Q: A methionine sits between two arginines on one face of a helix in the target, a peptide O-xylosyltransferase from Sphingomonas. How does this minibinder meet that site?

Target: MFSARVRDRSSKDWHVIGYLIQAHANPAQLLRLVEALHSPVARTWIHIDRKAPLTPFETAIGPLATFIDDRVDVHWGGWSQVQATLNLMRRALRDEPGLTHLALLSGADYPLSSSETLLAYLQASGQEHVDTAPFPSTELKKPWSRISKRFVEGGERGGSGKARAIRMLNRVLRLLPDRAVHRRLKGLTLHTGGSWWVISADAGRAILDFVDSGHPSLALFRSARCPDEMFFQTLLSSGLTQRPIGCALTWADWSRRSASPEVLNETHLALFADPNFHLDGIHGTGPCFFVRKMPVDDGTLAAQLRKLWRKPNMTAT

Starting binder: MSDDDDFTEEELQQLVDVFVDAEGTMSDAEFEEFGREAKRAARRGDRSFPYRFGDKTFRLRLR

A: Every structure and binding effect here is computed, not measured, however plausible it sounds. The binder's two helices cover the hydrophobic patch around target Met168, flanked by Arg164 and Arg171, while an acidic loop reaches further arginines. Residues numbered up to 63 here are the binder's; higher numbers are the target's. Each trial edits the best design so far, the parent sequence.

Q: Is binding up, down or flat with tyrosine in place of Ser2, alanine in place of Asp6 and glutamine in place of Phe7?

A: Down, as predicted. Asp6's salt bridges to Arg150 and Arg179 disappear, along with Phe7's contacts with Arg150, Leu173 and Leu176. None of the replacements holds the target, and neighbouring Asp5 loses its bonds too, suggesting that the loop comes unanchored.

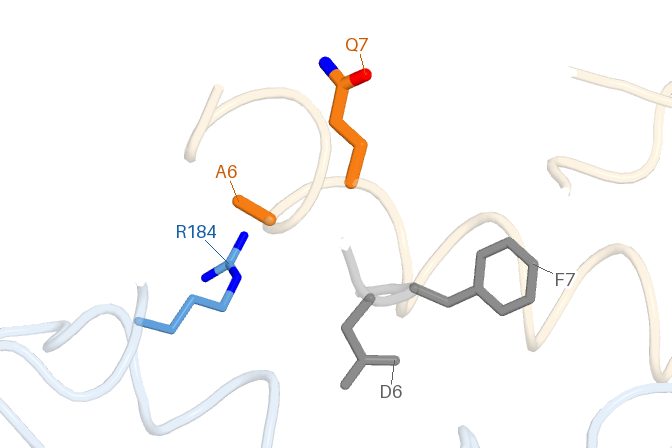
Alanine in place of Asp6 and glutamine in place of Phe7 near Arg184, with old side chains gray, new ones orange and target residues blue. The close-ups each come from a single predicted structure, whose polar contacts are dashed; some don't hold up in repeat predictions, and the text doesn't count them.

Q: What's the effect of glutamate in place of Phe7, aspartate in place of Glu23 and tyrosine in place of Glu32?

A: Strongly negative, in the prediction. In the parent sequence, Glu23 pairs with Arg164 and Glu32 with Arg171. Shortening one acid, removing another and putting charge beside leucines could all hurt, but the variant cannot be placed reliably.

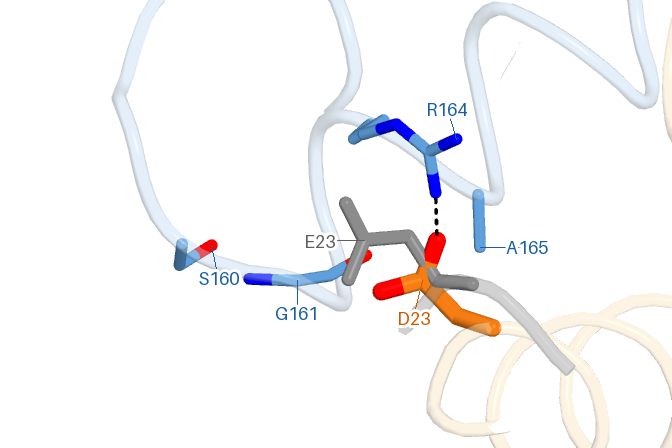
Aspartate in place of Glu23, beside target Gly161, Arg164 and Ala165.

Q: How does binding fare with alanine in place of Phe19 and aspartate in place of Phe34?

A: It is predicted to suffer. Phe19 spans Ala165, Met168, Leu169 and Val172, whereas alanine only grazes that patch. Position 34 also lets go of Val172, which binder Tyr51 now reaches. Lost hydrophobic coverage is a likely cause.

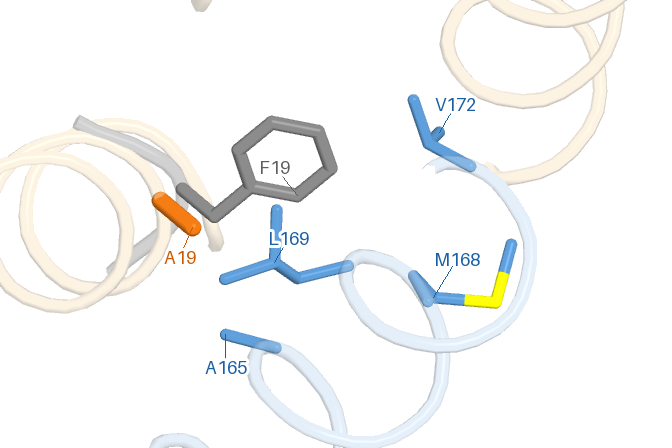
Alanine in place of Phe19, facing target Ala165, Met168, Leu169 and Val172.

Q: Should phenylalanine in place of Leu12 and glutamate in place of Asp28 go forward?

A: No; they are expected to undermine binding. Leu12 skims Val152, Leu173 and Ser223, and Asp28 pairs with Arg164. The larger replacements may fit poorly, though no dependable structure confirms it.

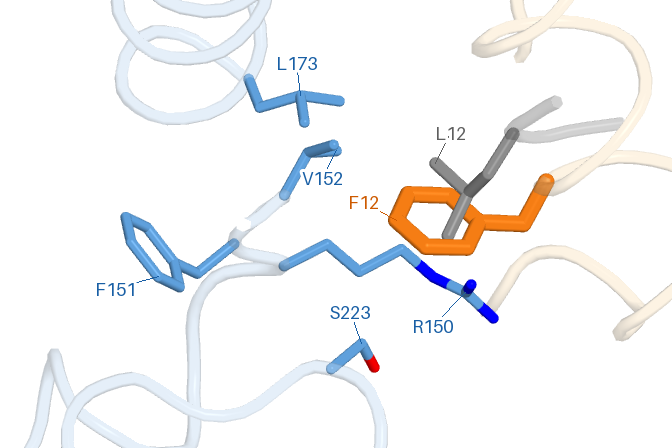
Phenylalanine in place of Leu12, near target Val152, Leu173 and Ser223.

Q: How does predicted affinity change with glutamate in place of Gln14 and tryptophan in place of Phe34?

A: Predicted affinity rises, and both edits enter the parent sequence. Neither new side chain touches the target consistently, and position 34 gives up Val172, so the contacts don't explain the gain.

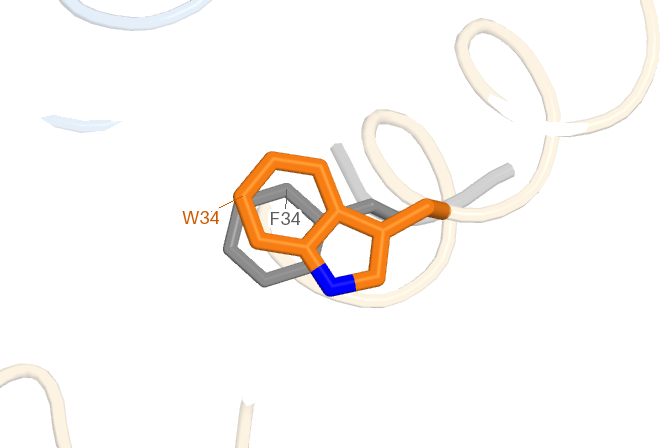
Tryptophan in place of Phe34, with no target residue near enough to draw.

Q: With alanine in place of Phe19 and isoleucine in place of Val20, is binding tightened or loosened?

A: Greatly loosened, as modelled. Position 20 trades Ala165 for Lys162, and Trp34 reaches Val172, but alanine again leaves the hydrophobic patch largely uncovered. That repetition implicates position 19 without isolating it.

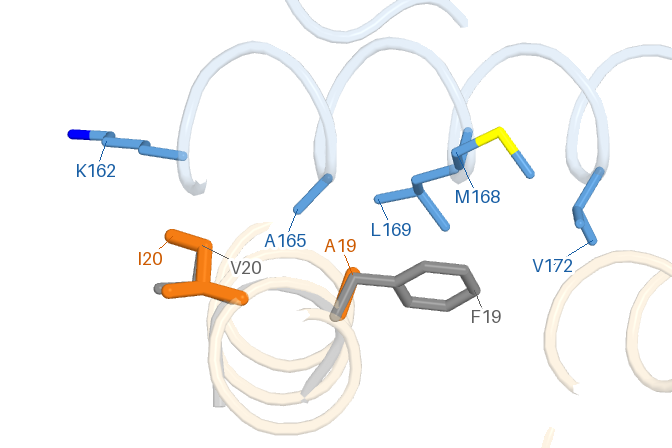
Alanine in place of Phe19 and isoleucine in place of Val20, near target Lys162, Ala165 and Leu169.

Q: Up, down or flat after methionine in place of Lys39?

A: Predicted binding goes up, and the edit is kept. Methionine retains lysine's contacts with Val172 and Leu175 and adds Arg171, while Asp28 settles against Arg164. A flexible, uncharged side chain probably suits this greasy spot better than a positive charge beside an arginine.

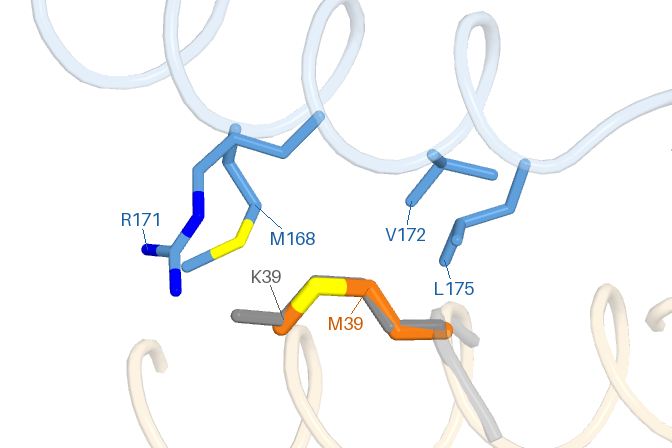
Methionine in place of Lys39, near target Arg171, Val172 and Leu175.

Q: What's the effect of alanine in place of Glu32?

A: Neutral, by prediction, so the parent sequence stands. Glu32's salt bridge, here to Arg164, vanishes, and Ala42 gains contact with Leu175. The bridge seems dispensable, perhaps because water competes well for exposed charges.

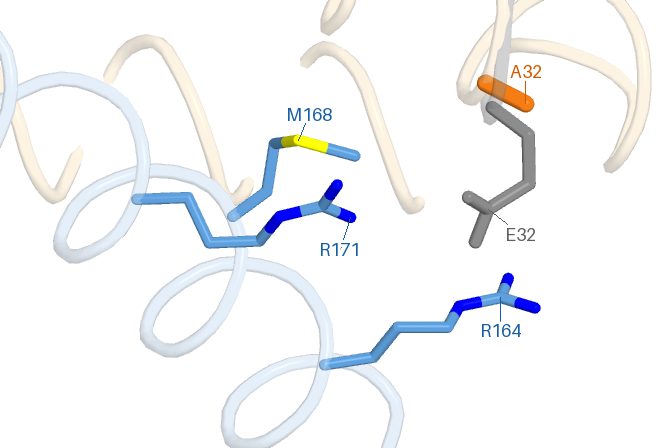
Alanine in place of Glu32, near target Arg164, Met168 and Arg171.

Q: Assess binding with asparagine in place of Phe7, proline in place of Glu9 and alanine in place of Val16.

A: It is predicted to stay about level, and the edits are not kept. Position 7 loses Leu176, position 16 withdraws from Val152 and Leu169, and Asp5 loses its hydrogen bond to Arg150. New contacts may compensate: Pro9 meets Ala219 and Arg222, Glu10 pairs with Arg222, and Leu12 reaches Arg150.

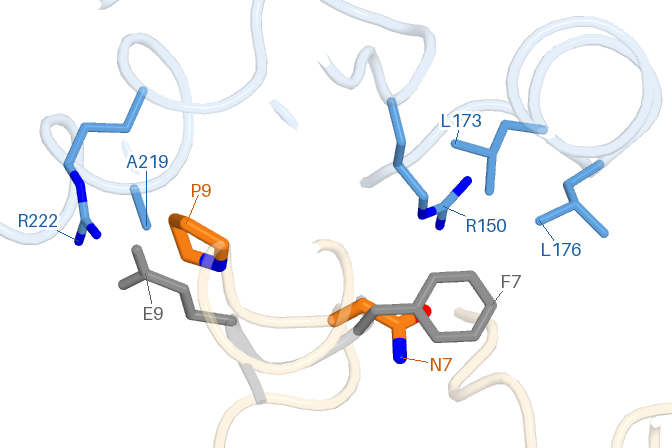
Proline in place of Glu9 and asparagine in place of Phe7, near target Arg150, Leu176 and Arg222.

Q: Should proline in place of Glu9, proline in place of Asp28 and alanine in place of Pro50 go forward?

A: Yes; they boost computed binding and join the parent sequence. The contacts don't show why: Pro28 forfeits aspartate's salt bridge and hydrogen bond to Arg164, and Pro9 and Ala50 make no lasting contact. Proline's rigidity might help shape the helices, but that is conjecture.

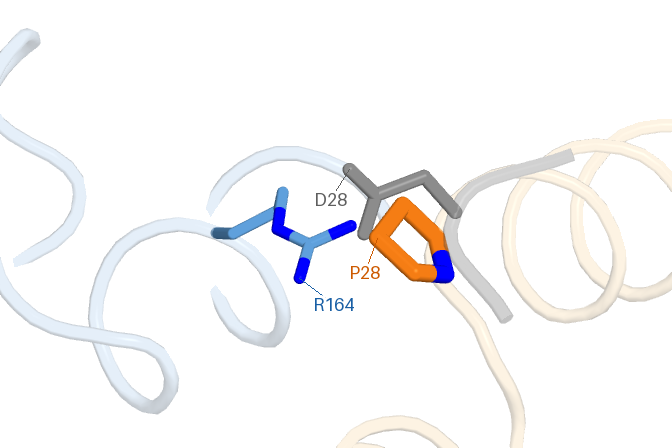
Proline in place of Asp28, beside target Arg164.

Q: What happens to predicted affinity with isoleucine in place of Val16 and valine in place of Phe19?

A: Predicted affinity holds roughly steady, leaving the parent sequence unchanged. Val19 keeps Ala165 and Leu169 but loses Met168 and Val172; Ile16 keeps Val152 but loses Leu169. Apparently a smaller, branched hydrophobic side chain can serve at 19, at least alongside Ile16.

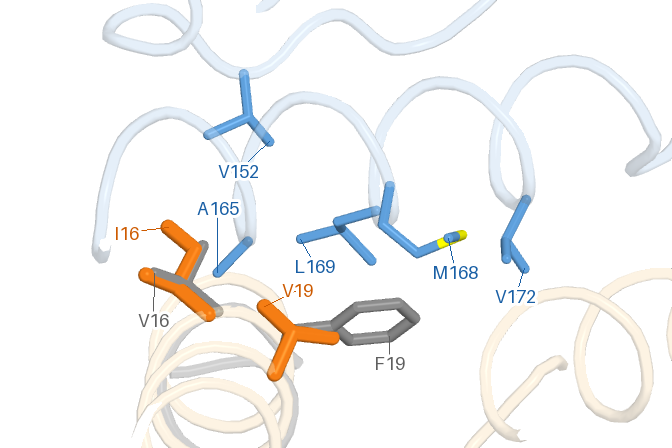
Valine in place of Phe19 and isoleucine in place of Val16, near target Val152, Ala165 and Leu169.

Q: Tighter or looser with lysine in place of Asp5, valine in place of Phe19 and leucine in place of Phe31?

A: Much looser, the prediction says, with no trustworthy bound arrangement. In the parent sequence, Asp5 hydrogen-bonds to Arg150 and Ala180, and Phe31 lies against Arg164, Ala165 and Met168. Nearby arginines may repel lysine, and shrinking both rings may uncover too much of the target helix.

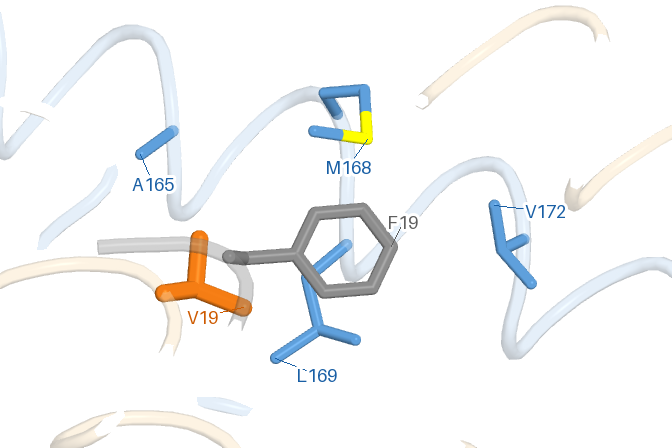
Valine in place of Phe19, facing target Ala165, Met168, Leu169 and Val172.

Q: Up, down or flat with methionine in place of Phe19 and isoleucine in place of Glu32?

A: Sharply down, as computed. Met19 misses Val172, position 32 loses its salt bridge, now to Arg171, and Phe31 leaves Arg164. Similar losses at 19 and 32 are tolerated in earlier trials, so they don't readily explain so large a drop.

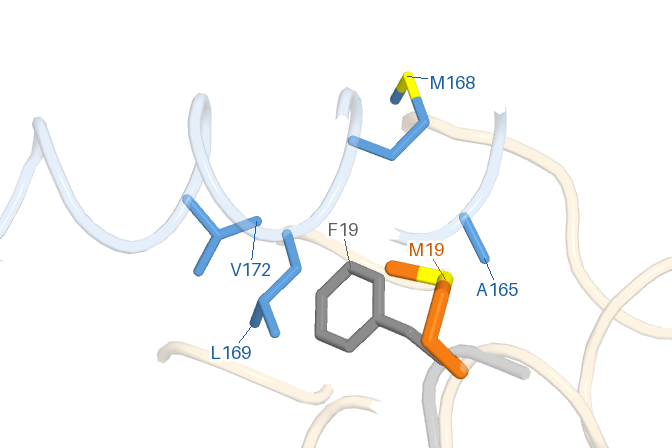
Methionine in place of Phe19, facing target Ala165, Met168, Leu169 and Val172.

Q: What's the effect of tyrosine in place of Asp5, glutamine in place of Glu23 and glutamate in place of Pro28?

A: The predicted effect is strongly negative. The binder shifts: Tyr5 meets Pro177 and Glu28 pairs with Arg171, but the hydrogen bond to Ala180 and Glu23's bridge to Arg164 go, and Phe31 leaves Arg164 and Ala165. The new contacts apparently cannot replace the old.

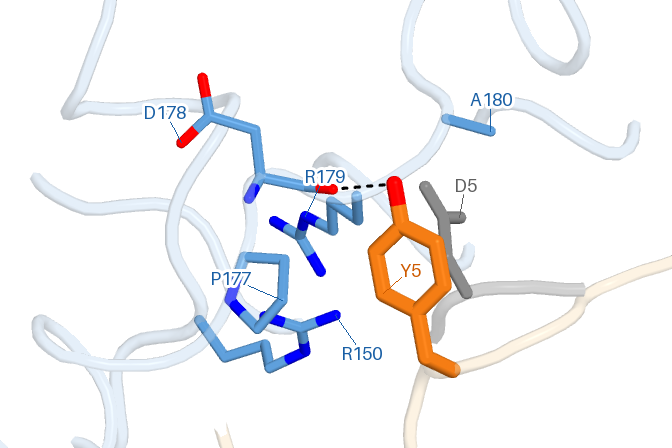
Tyrosine in place of Asp5, near target Arg150, Pro177 and Ala180.

Q: How does binding fare with asparagine in place of Asp5 and glutamine in place of Phe31?

A: It is expected to suffer badly. Asn5 keeps the backbone hydrogen bond to Arg150 but loses Ala180, Gln31 merely brushes Arg164, and Glu32 parts from Arg171. Aspartate probably accepts a backbone hydrogen bond more strongly, and polar glutamine likely covers Met168 poorly; either edit could dominate.

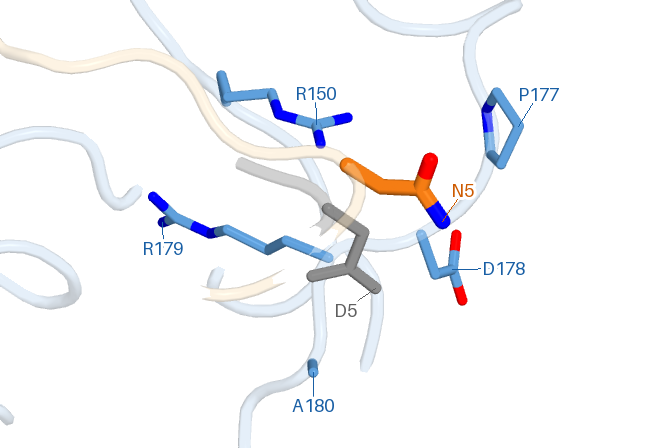
Asparagine in place of Asp5, near target Arg150, Arg179 and Ala180.

Q: Which design comes out best?

A: The one with proline in place of Glu9 and Asp28, glutamate in place of Gln14, tryptophan in place of Phe34, methionine in place of Lys39 and alanine in place of Pro50. It is predicted to be far better than the start, with a confidently modelled interface.

Final binder: MSDDDDFTPEELQELVDVFVDAEGTMSPAEFEEWGREAMRAARRGDRSFAYRFGDKTFRLRLR

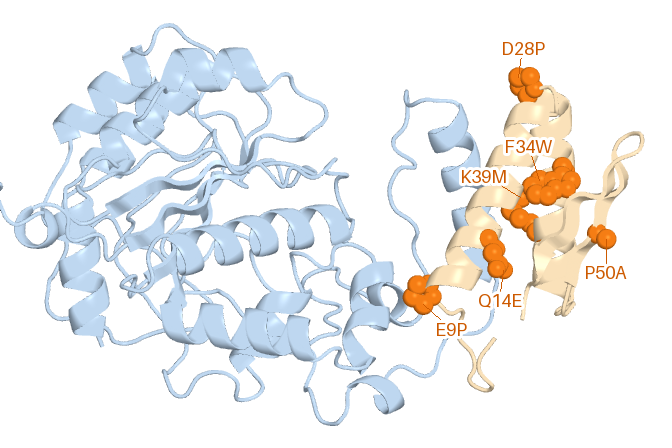
The final complex, with the target pale blue, the binder pale orange and side chains that differ from the start as orange spheres.

Q: What does this target want from a binder?

A: The predictions favor a hydrophobic centre bordered by acids. Phe19 and Phe31 cover the helix around target Met168, supported by Leu12, Leu15 and Val16, with methionine preferred over lysine at 39. Glu23 pairs with Arg164, Asp5 holds the backbone of Ala180, and Asp6 engages Arg150, Arg179 and Arg184. Salt bridges from 28 and 32 appear optional, and valine can serve at 19 alongside Ile16.

The predictions disfavor alanine at 19, smaller or polar side chains at 31, and replacing the acids at 5, 6 or 23, though each of those warnings rests on edits made in combination.